# Nanobody variants against translation machinery-associated protein 16

Target, translation machinery-associated protein 16 from Agaricomycetes (possibly a single domain): MAPASTSKAAAATKKVKKEKLFHPASRKAGQLARHALRKGKLVDLYGFFYHAVPEEGVLTLEELHHIISDVWLTRFDEELEAERSARRKGRPKSAKEMKLEELKLREAEIYRTGMEVIDLTHPPTVELFRRWDQKEVAFIQLLRFIRIFSTDPQLALVSRPGKHLSITVPPPVPDDAMDLAEENEIKFA

Starting nanobody, numbered sequentially along the chain: QVQLQESGGGLVQAGGSLRLSCAASRSRLYGYTVNWYRQPPGMQRELVATISVSFQTKYADSVKGRFTISRDRARNTVYLQMNSLKPEDTGVYYCNAIDLFRARFGADDYWGQGTQVTVSS

Folding the sequences together gives this model.
């Protein structure tokens, strides 16, 4: 038989094992799947910003708001319109249409009340962000984050100052440099 | 699928102006980094202008001060305003769009079919 070899193949007639019936393992797997999906959504968000930063320099706060409001938050608008256009007259909204509408409302509310984002206006953070492998979220958690608001676009509150040494340690200013700065002020000025 | 359509090319006297348009159907161009390239007769395609999703622009040295790339959100269009045209600006101009959501997966760019610009002396 080609099924082993076959092998397209083999897979298709394969035993679809009904141990997929097992409740305890299924429940554990479901929890792990939800965690993986949440992590994947974060990677998609950070991946979007990774490709949105310029080759050199940083974004202004205005540019960051524009990317969020005009690009990120609208990313499903075409798909939502396709669902609306495909719905036959008199039919209720599809589950997908309702899900996309709910997501858009939720994301708009987060943006209105304080969206936490990587501080793409902060040069050391952007330099580090360019080095991200686009997979490992743990690296992103070391970066500086700000909370920004659609209702007050001039406001940016530091929500995470950043844990990476390139952010937390200023250019070498040893303890004697603080004393030296006082001496230097006397000495040089 | 995003499809790009350039327009606005033609024959113009040196010193004149043209405005090229790059329109997209069924997709929002301001979610893309958009480039204008040109291919002069018998030469390789070269980058002319870029506009990023963050409104940052870059220009080839040969066109700085004469060309301006811009977006029109309402019309879902990117423009290349070309002023003070010279015969060396002659070529086929192509619009190129880079999909930010797909770039992380190695996805290809989108290209228009091109529009001819001819600058006579």
């Amino acid at each position: 038989m080609a099924p082993a070899s076959t092998s397209k193949a083999a897979a298709a007639t394969k035993k679809v094992k009904k141990e997929k019936l097992f409740h305890p393992a299924s429940r554990k797997a479901g929890q792990l799947a939800r965690h993986a999906l949440r992590k994947g959504k974060l990677v998609d968000l950070y991946g979007f910003f990774y490709h949105a930063v310029p080759e050199e320099g940083v974004l202004t706060l205005e540019e960051l708001h524009h990317i969020i409001s005009d690009v990120w938050l609208t990313r499903f608008d075409e798909e939502l319109e396709a669902e609306r256009s495909a719905r036959r007259k008199g039919r209720p909204k599809s589950a997908k249409e309702m899900k996309l509408e709910e997501l858009k409302l939720r994301e708009a509310e987060i943006y209105r009340t304080g969206m936490e984002v990587i501080d793409l206006t902060h040069p050391p953070t952007v330099e580090l962000f360019r080095r991200w492998d686009q997979k490992e979220v743990a690296f992103i958690q070391l970066l500086r984050f700000i909370r920004i608001f659609s209702t007050d676009p001039q406001l940016a509150l530091v929500s995470r100052p950043g844990k990476h040494l390139s952010i937390t340690v200023p250019p070498p200013v040893p303890d004697d440099a603080m004393d030296l700065a006082e001496e230097n002020e006397i000495k040089f000025a | 699928q995003v499809q790009l359509q350039e327009s606005g090319g033609g024959l113009v006297q040196a010193g004149g102006s043209l405005r090229l348009s790059c329109a997209a159907s069924r997709s929002r161009l301001y979610g893309y980094t958009v480039n204008w390239y040109r291919q002069p007769p018998g030469m390789q395609r070269e980058l002319v202008a870029t506009i990023s999703v963050s409104f940052q622009t870059k220009y080839a040295d040969s066109v700085k001060g004469r060309f301006t790339i811009s977006r029109d959100r309402a019309r879902n269009t990117v423009y290349l305003q070309m002023n003070s045209l010279k015969p060396e600006d002659t070529g086929v101009y192509y619009c190129n769009a880079i999909d930010l959501f797909r770039a992380r997966f190695g996805a290809d760019d989108y290209w228009g079919q091109g529009t001819q610009v001819t600058v006579s002396s």

All structures and binding changes described here were computer predictions, not laboratory measurements.

## 1. F105T

The binder's Phe105, in CDR3, had no stable contact with the target. Swapping it for threonine was predicted to be harmless. Thr105 made no lasting contact either, which probably explains the tolerance, although the binder's Arg73 stopped packing against target Asp70. The parent sequence was kept.

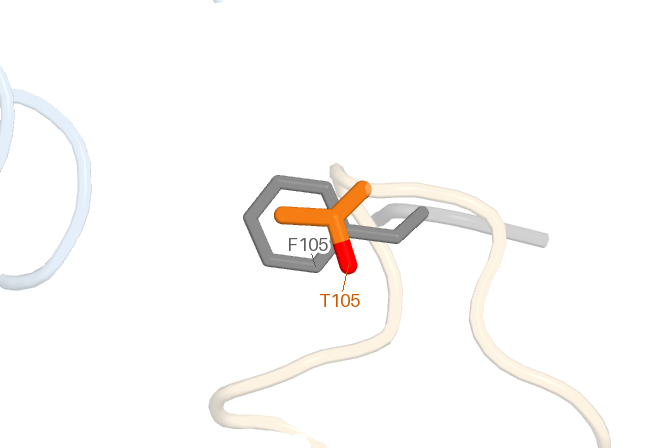
F105T, with no target residue near enough to draw; close-ups show the old side chain in gray, the new one in orange and target residues in blue. Throughout, dashed lines are the polar contacts of just the one model drawn; a bond that most other predictions lack is treated as absent in the text.

## 2. L100T

Leu100, also in CDR3, rested against the target's Phe48, His51 and Ala52. With threonine there, the variant was predicted to bind more weakly and was dropped. It could not be placed reliably on the target. A shorter, more polar side chain probably covered this largely hydrophobic patch less well.

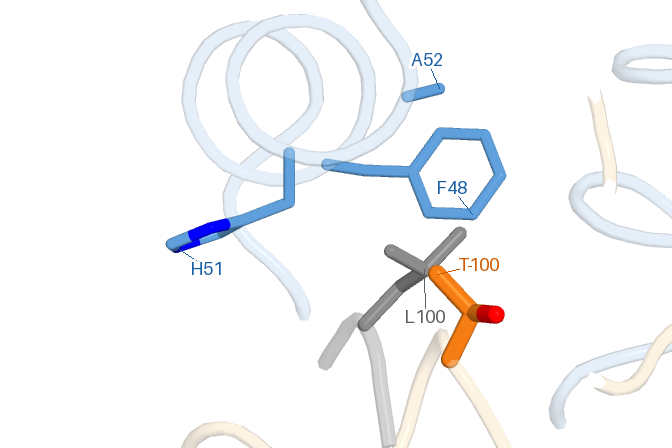
L100T beside target Phe48, His51 and Ala52.

## 3. R28I

In CDR1, Arg28 lay against target Asp77 and formed a salt bridge with it, while its backbone hydrogen-bonded to target Glu78. The swap to isoleucine was predicted to be very harmful, and the parent sequence stayed. The binding geometry became uncertain, plausibly because an uncharged, branched residue suited this acidic stretch poorly.

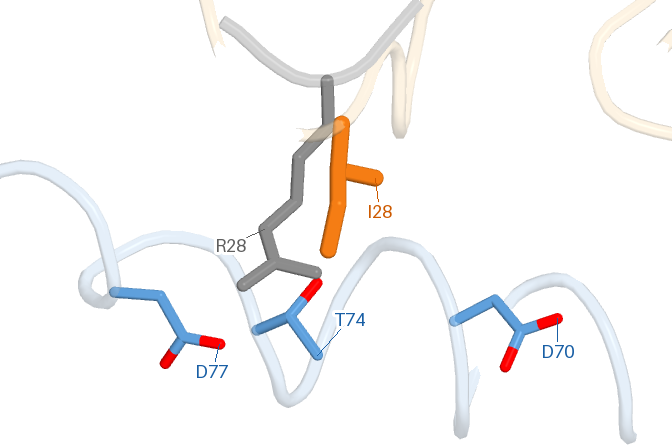
R28I laid onto the earlier design's pose, with target Asp70, Thr74 and Asp77.

## 4. F101I

The ring of Phe101, in CDR3, sat against the target's Phe48, Trp72 and Arg75. An isoleucine variant was about level with the parent sequence by the score and was not adopted. Ile101 touched the same residues, suggesting that hydrophobic bulk mattered here more than aromaticity.

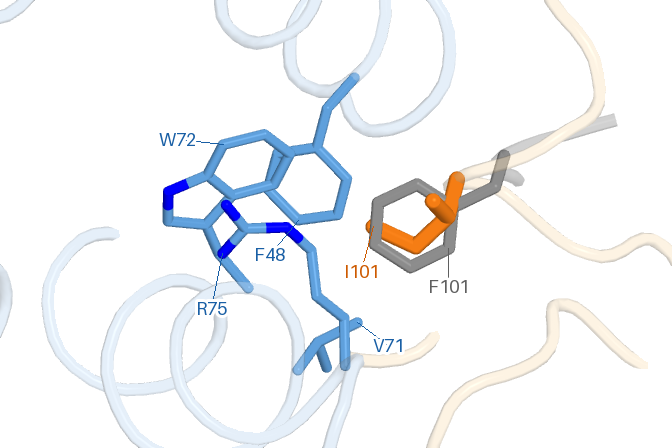
F101I among target Phe48, Val71, Trp72 and Arg75.

## 5. R28V

Valine was next tried in place of Arg28, the partner of target Asp77 and Glu78. Weaker binding was predicted, though the drop was smaller than with isoleucine, and arginine stayed. Again no dependable pose emerged. Both swaps removed a long, positive side chain beside acidic residues, a likely shared cost that left the gap between them unexplained.

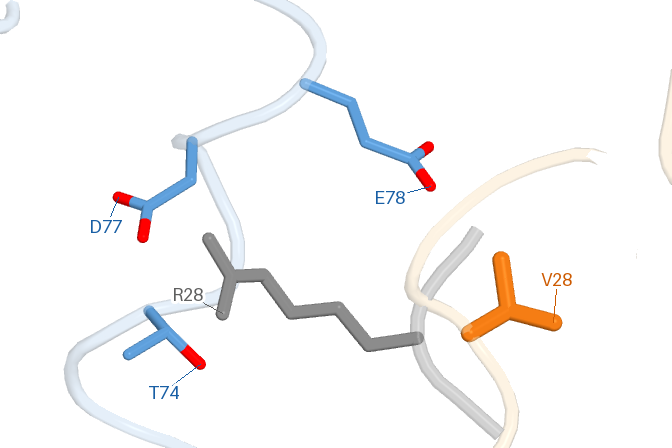
R28V superimposed on the earlier design's pose, with target Thr74, Asp77 and Glu78.

## 6. S54N

Ser54, in CDR2, only grazed the target's Ala52, Leu59, Glu63 and Ile67. Changing it to asparagine gave a variant that was inferior by the score, so it was set aside. Its position on the target was unresolved. Serine's light contacts may have reflected a confined space with little room for an amide.

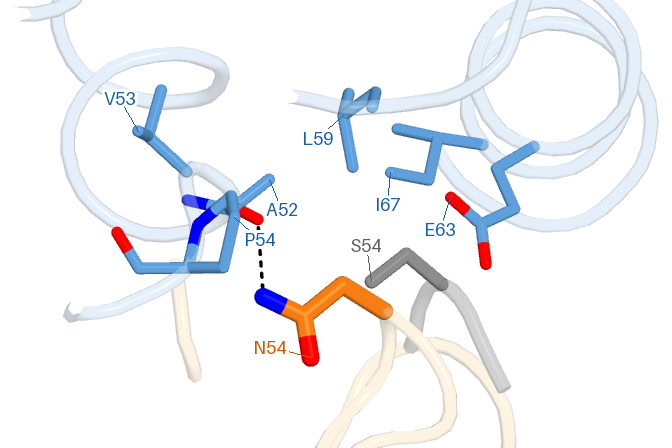
S54N with target Ala52, Val53, Pro54, Leu59, Glu63 and Ile67.

## 7. G31F

Gly31, in CDR1, made only glancing contact with target Val71. Putting phenylalanine there was predicted to be harmful, and the parent sequence stood. The model gave no trustworthy pose. The rigid ring may have been too large for the gap, at least with the binder's Tyr30 next door.

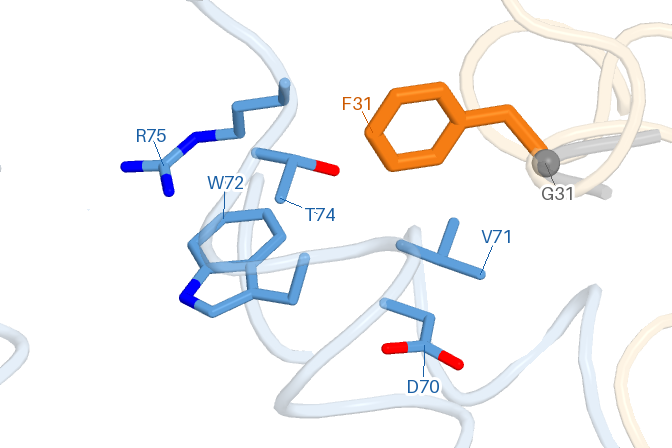
G31F laid onto the earlier design's pose, near target Asp70, Val71, Trp72, Thr74 and Arg75.

## 8. Y30H

Tyr30, in CDR1, leaned on target Asp70. Its swap to histidine was predicted to be helpful, and this variant became the parent sequence. The binder shifted, and His30 packed against target Val71 while hydrogen-bonding to Thr74 and the backbone of Asp70. The smaller ring, with its polar nitrogens, apparently fitted this helix more closely.

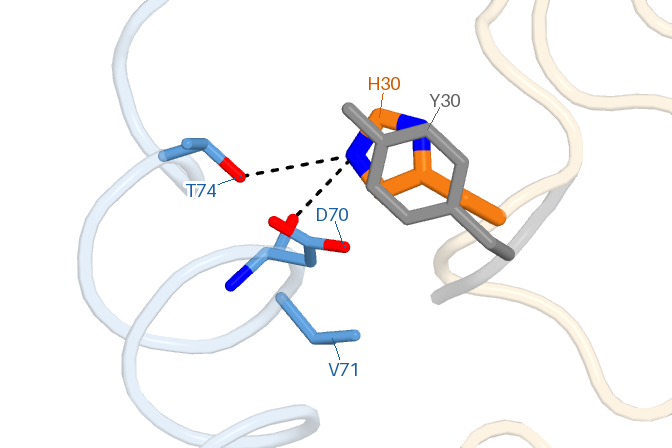
Y30H against target Asp70, Val71 and Thr74.

## 9. G31L

With His30 in place, leucine was substituted for Gly31, which still only brushed target Val71. The variant was predicted to bind more tightly and was carried forward. The pose moved and Leu31 packed against Val71, while the binder's Ser27 lost its hydrogen bond to target Glu78. A flexible aliphatic chain may have filled the gap better than phenylalanine, although the change at position 30 clouded that comparison.

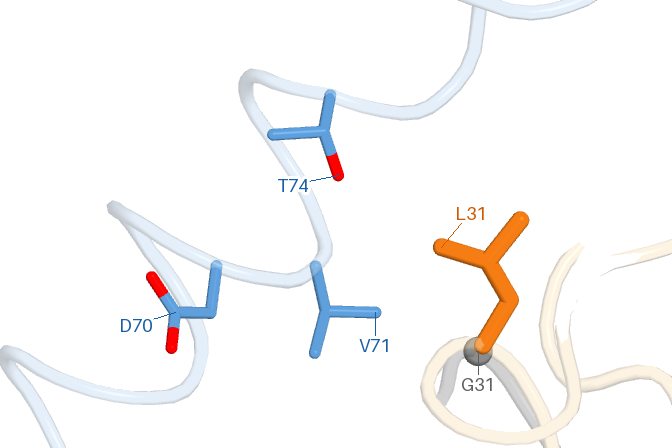
G31L, with the old binder laid onto the new pose, beside target Asp70, Val71 and Thr74.

## 10. S54N

The binder's Ser54 now sat against target Glu63, and asparagine was tried again. This variant was far inferior by the score and was discarded. In a shifted pose, Asn54 touched target Leu59 and hydrogen-bonded to the backbone of Ala52, and the binder's Lys58 gained packing on target Glu55. However, the binder's Val53 lost its hold on target His66 and Ile67, and its Gln56 lost a hydrogen bond to the backbone of target Val58. Accommodating the larger residue seemed to cost its neighbours more than it gained.

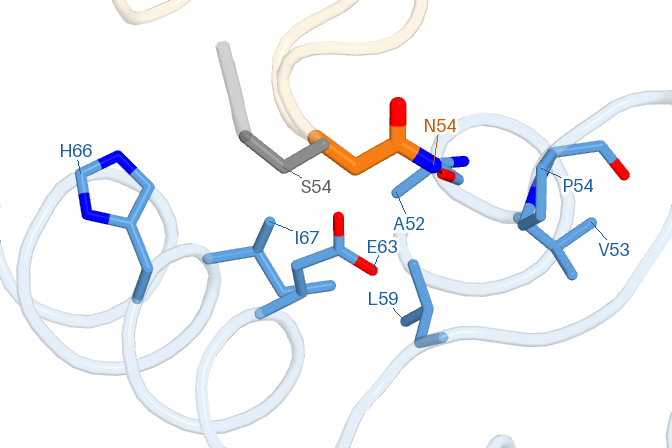
S54N with target Ala52, Leu59, Glu63, His66 and Ile67 among the surrounding residues.

## 11. S54D

Aspartate was then put in place of Ser54, next to target Glu63. Binding was predicted to be much weaker, so serine stayed. No reliable pose was found. Aspartate is about the size of asparagine and may have added charge repulsion to the same crowding.

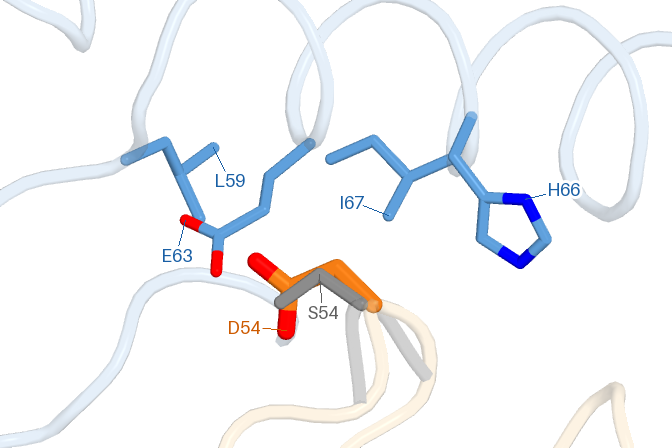
S54D superimposed on the earlier design's pose, with target Leu59, Glu63, His66 and Ile67.

## 12. Q56L

Gln56, in CDR2, packed against target Pro54 and Glu63 and hydrogen-bonded to Glu63 and the backbone of Val58. A leucine swap was predicted to be harmful and was not kept. Leu56 retained only the Pro54 contact. As the pose shifted, the binder's Ser27 regained its bond to target Glu78, but its Val53 and Ser54 lost contacts with target Glu63, His66 and Ile67. The glutamine amide probably helped anchor the whole loop.

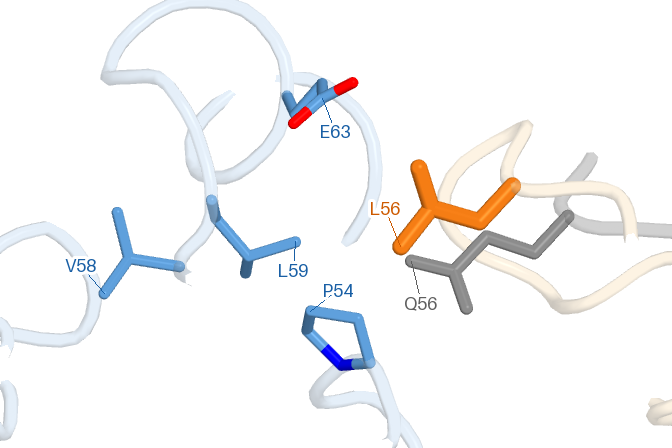
Q56L near target Pro54, Val58, Leu59 and Glu63.

## 13. S54E

This variant replaced Ser54, still resting on target Glu63, with glutamate. It fell far below the parent sequence by the score and was rejected. Its placement was uncertain, but extra length and a negative charge beside Glu63 were both plausible liabilities.

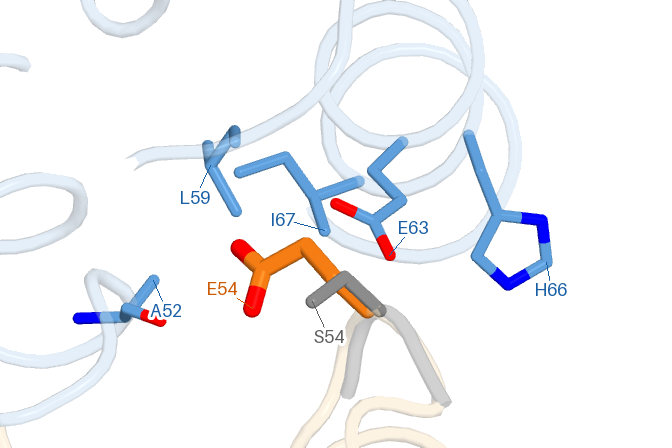
S54E laid onto the earlier design's pose, with target Ala52, Leu59, Glu63, His66 and Ile67.

## 14. S54R

Arginine at the binder's position 54 put a positive charge where serine had touched target Glu63. The swap was predicted to be very harmful, leaving the parent sequence unchanged. The model again settled on no convincing pose. Since neutral, acidic and basic replacements had all fared badly, size was the likeliest common cause.

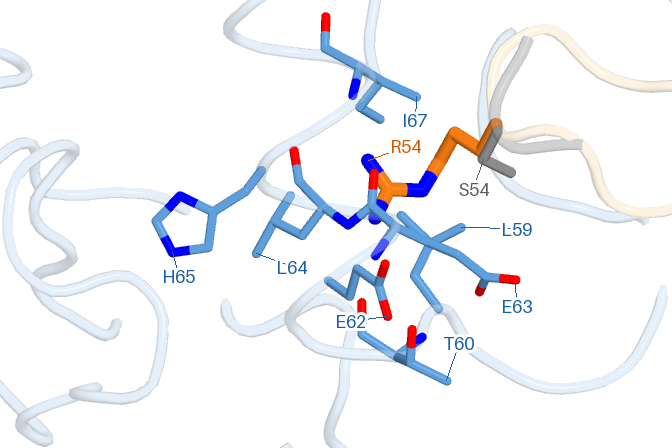
S54R superimposed on the earlier design's pose, near target Leu59, Glu62, Glu63, His65 and Ile67.

## 15. D109E

Asp109, in CDR3, only skimmed target Ala9. Lengthening it to glutamate was predicted to be harmless but brought no clear gain, so it was not retained. Glu109 had no persistent contact, consistent with a peripheral position, although the pose shifted and the binder's Gln56 lost its bond to the backbone of target Val58.

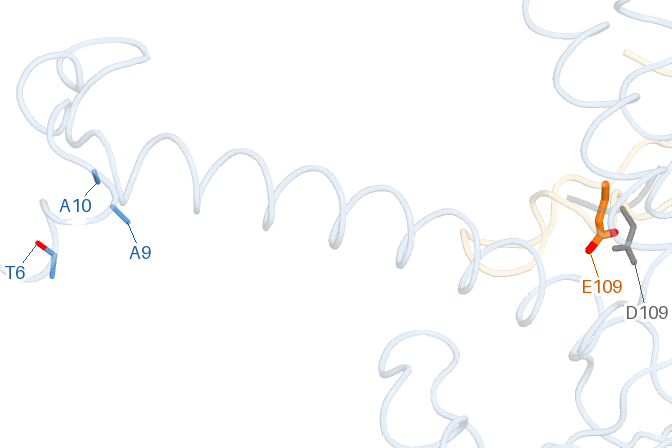
D109E near target Thr6, Ala9 and Ala10.

## 16. S52Y

Ser52, in CDR2, made no regular contact with the target. With tyrosine there, the variant was predicted to bind much more tightly and became the parent sequence. Tyr52 reached target Pro54, and aromatic rings often pack well against proline. The pose also shifted: the binder's Ser27 bonded to target Glu78 again and its Arg104 packed on target Gly47, while its His30 lost the bond to target Thr74. The gain probably came from both the ring and this reseating.

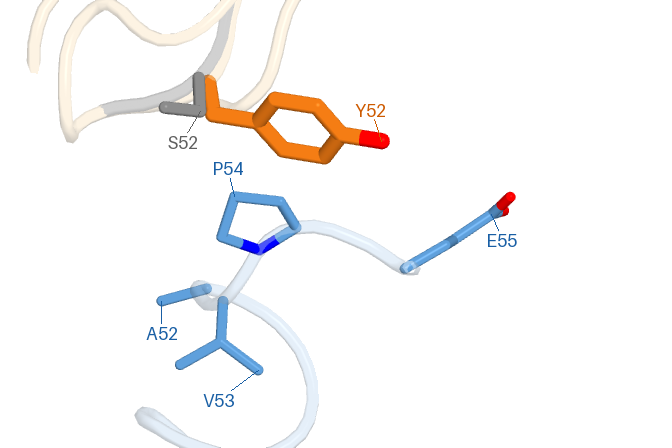
S52Y beside target Ala52, Val53, Pro54 and Glu55.

## What the target wants from a binder

The best design, Y30H + G31L + S52Y, was far superior to the start by the score and had a confidently predicted interface.

Final sequence: QVQLQESGGGLVQAGGSLRLSCAASRSRLHLYTVNWYRQPPGMQRELVATIYVSFQTKYADSVKGRFTISRDRARNTVYLQMNSLKPEDTGVYYCNAIDLFRARFGADDYWGQGTQVTVSS

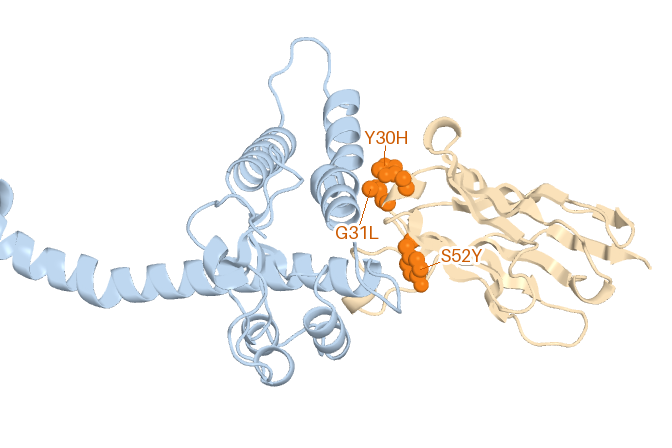
The final complex, with the target in pale blue, the binder in pale orange and side chains that differ from the start as orange spheres.

In CDR3, the predictions favored hydrophobic side chains against the target's Phe48: leucine rather than threonine at position 100, and either phenylalanine or isoleucine at 101. The binder's Arg104 paired with target Asp44 but was never varied. Positions 105 and 109 each tolerated a swap.

In CDR1, they favored leucine at 31 against target Val71, whereas phenylalanine fared worse in the starting background. Histidine was preferred to tyrosine at 30, though it kept no steady contact in the final model. Arginine at 28 was preferred to isoleucine or valine, even though it ended up against target Glu78 without its Asp77 salt bridge.

In CDR2, they favored tyrosine at 52 against target Pro54, a small serine at 54, and a hydrogen-bonding glutamine at 56. The binder's Val53 and Phe55 engaged target His66, while its Lys58 and framework Arg73 formed salt bridges with target Glu55 and Asp70, respectively; none of these was varied. The changes most clearly disfavored were enlarging position 54, whatever the charge, and replacing Arg28 or Gln56 with an aliphatic residue.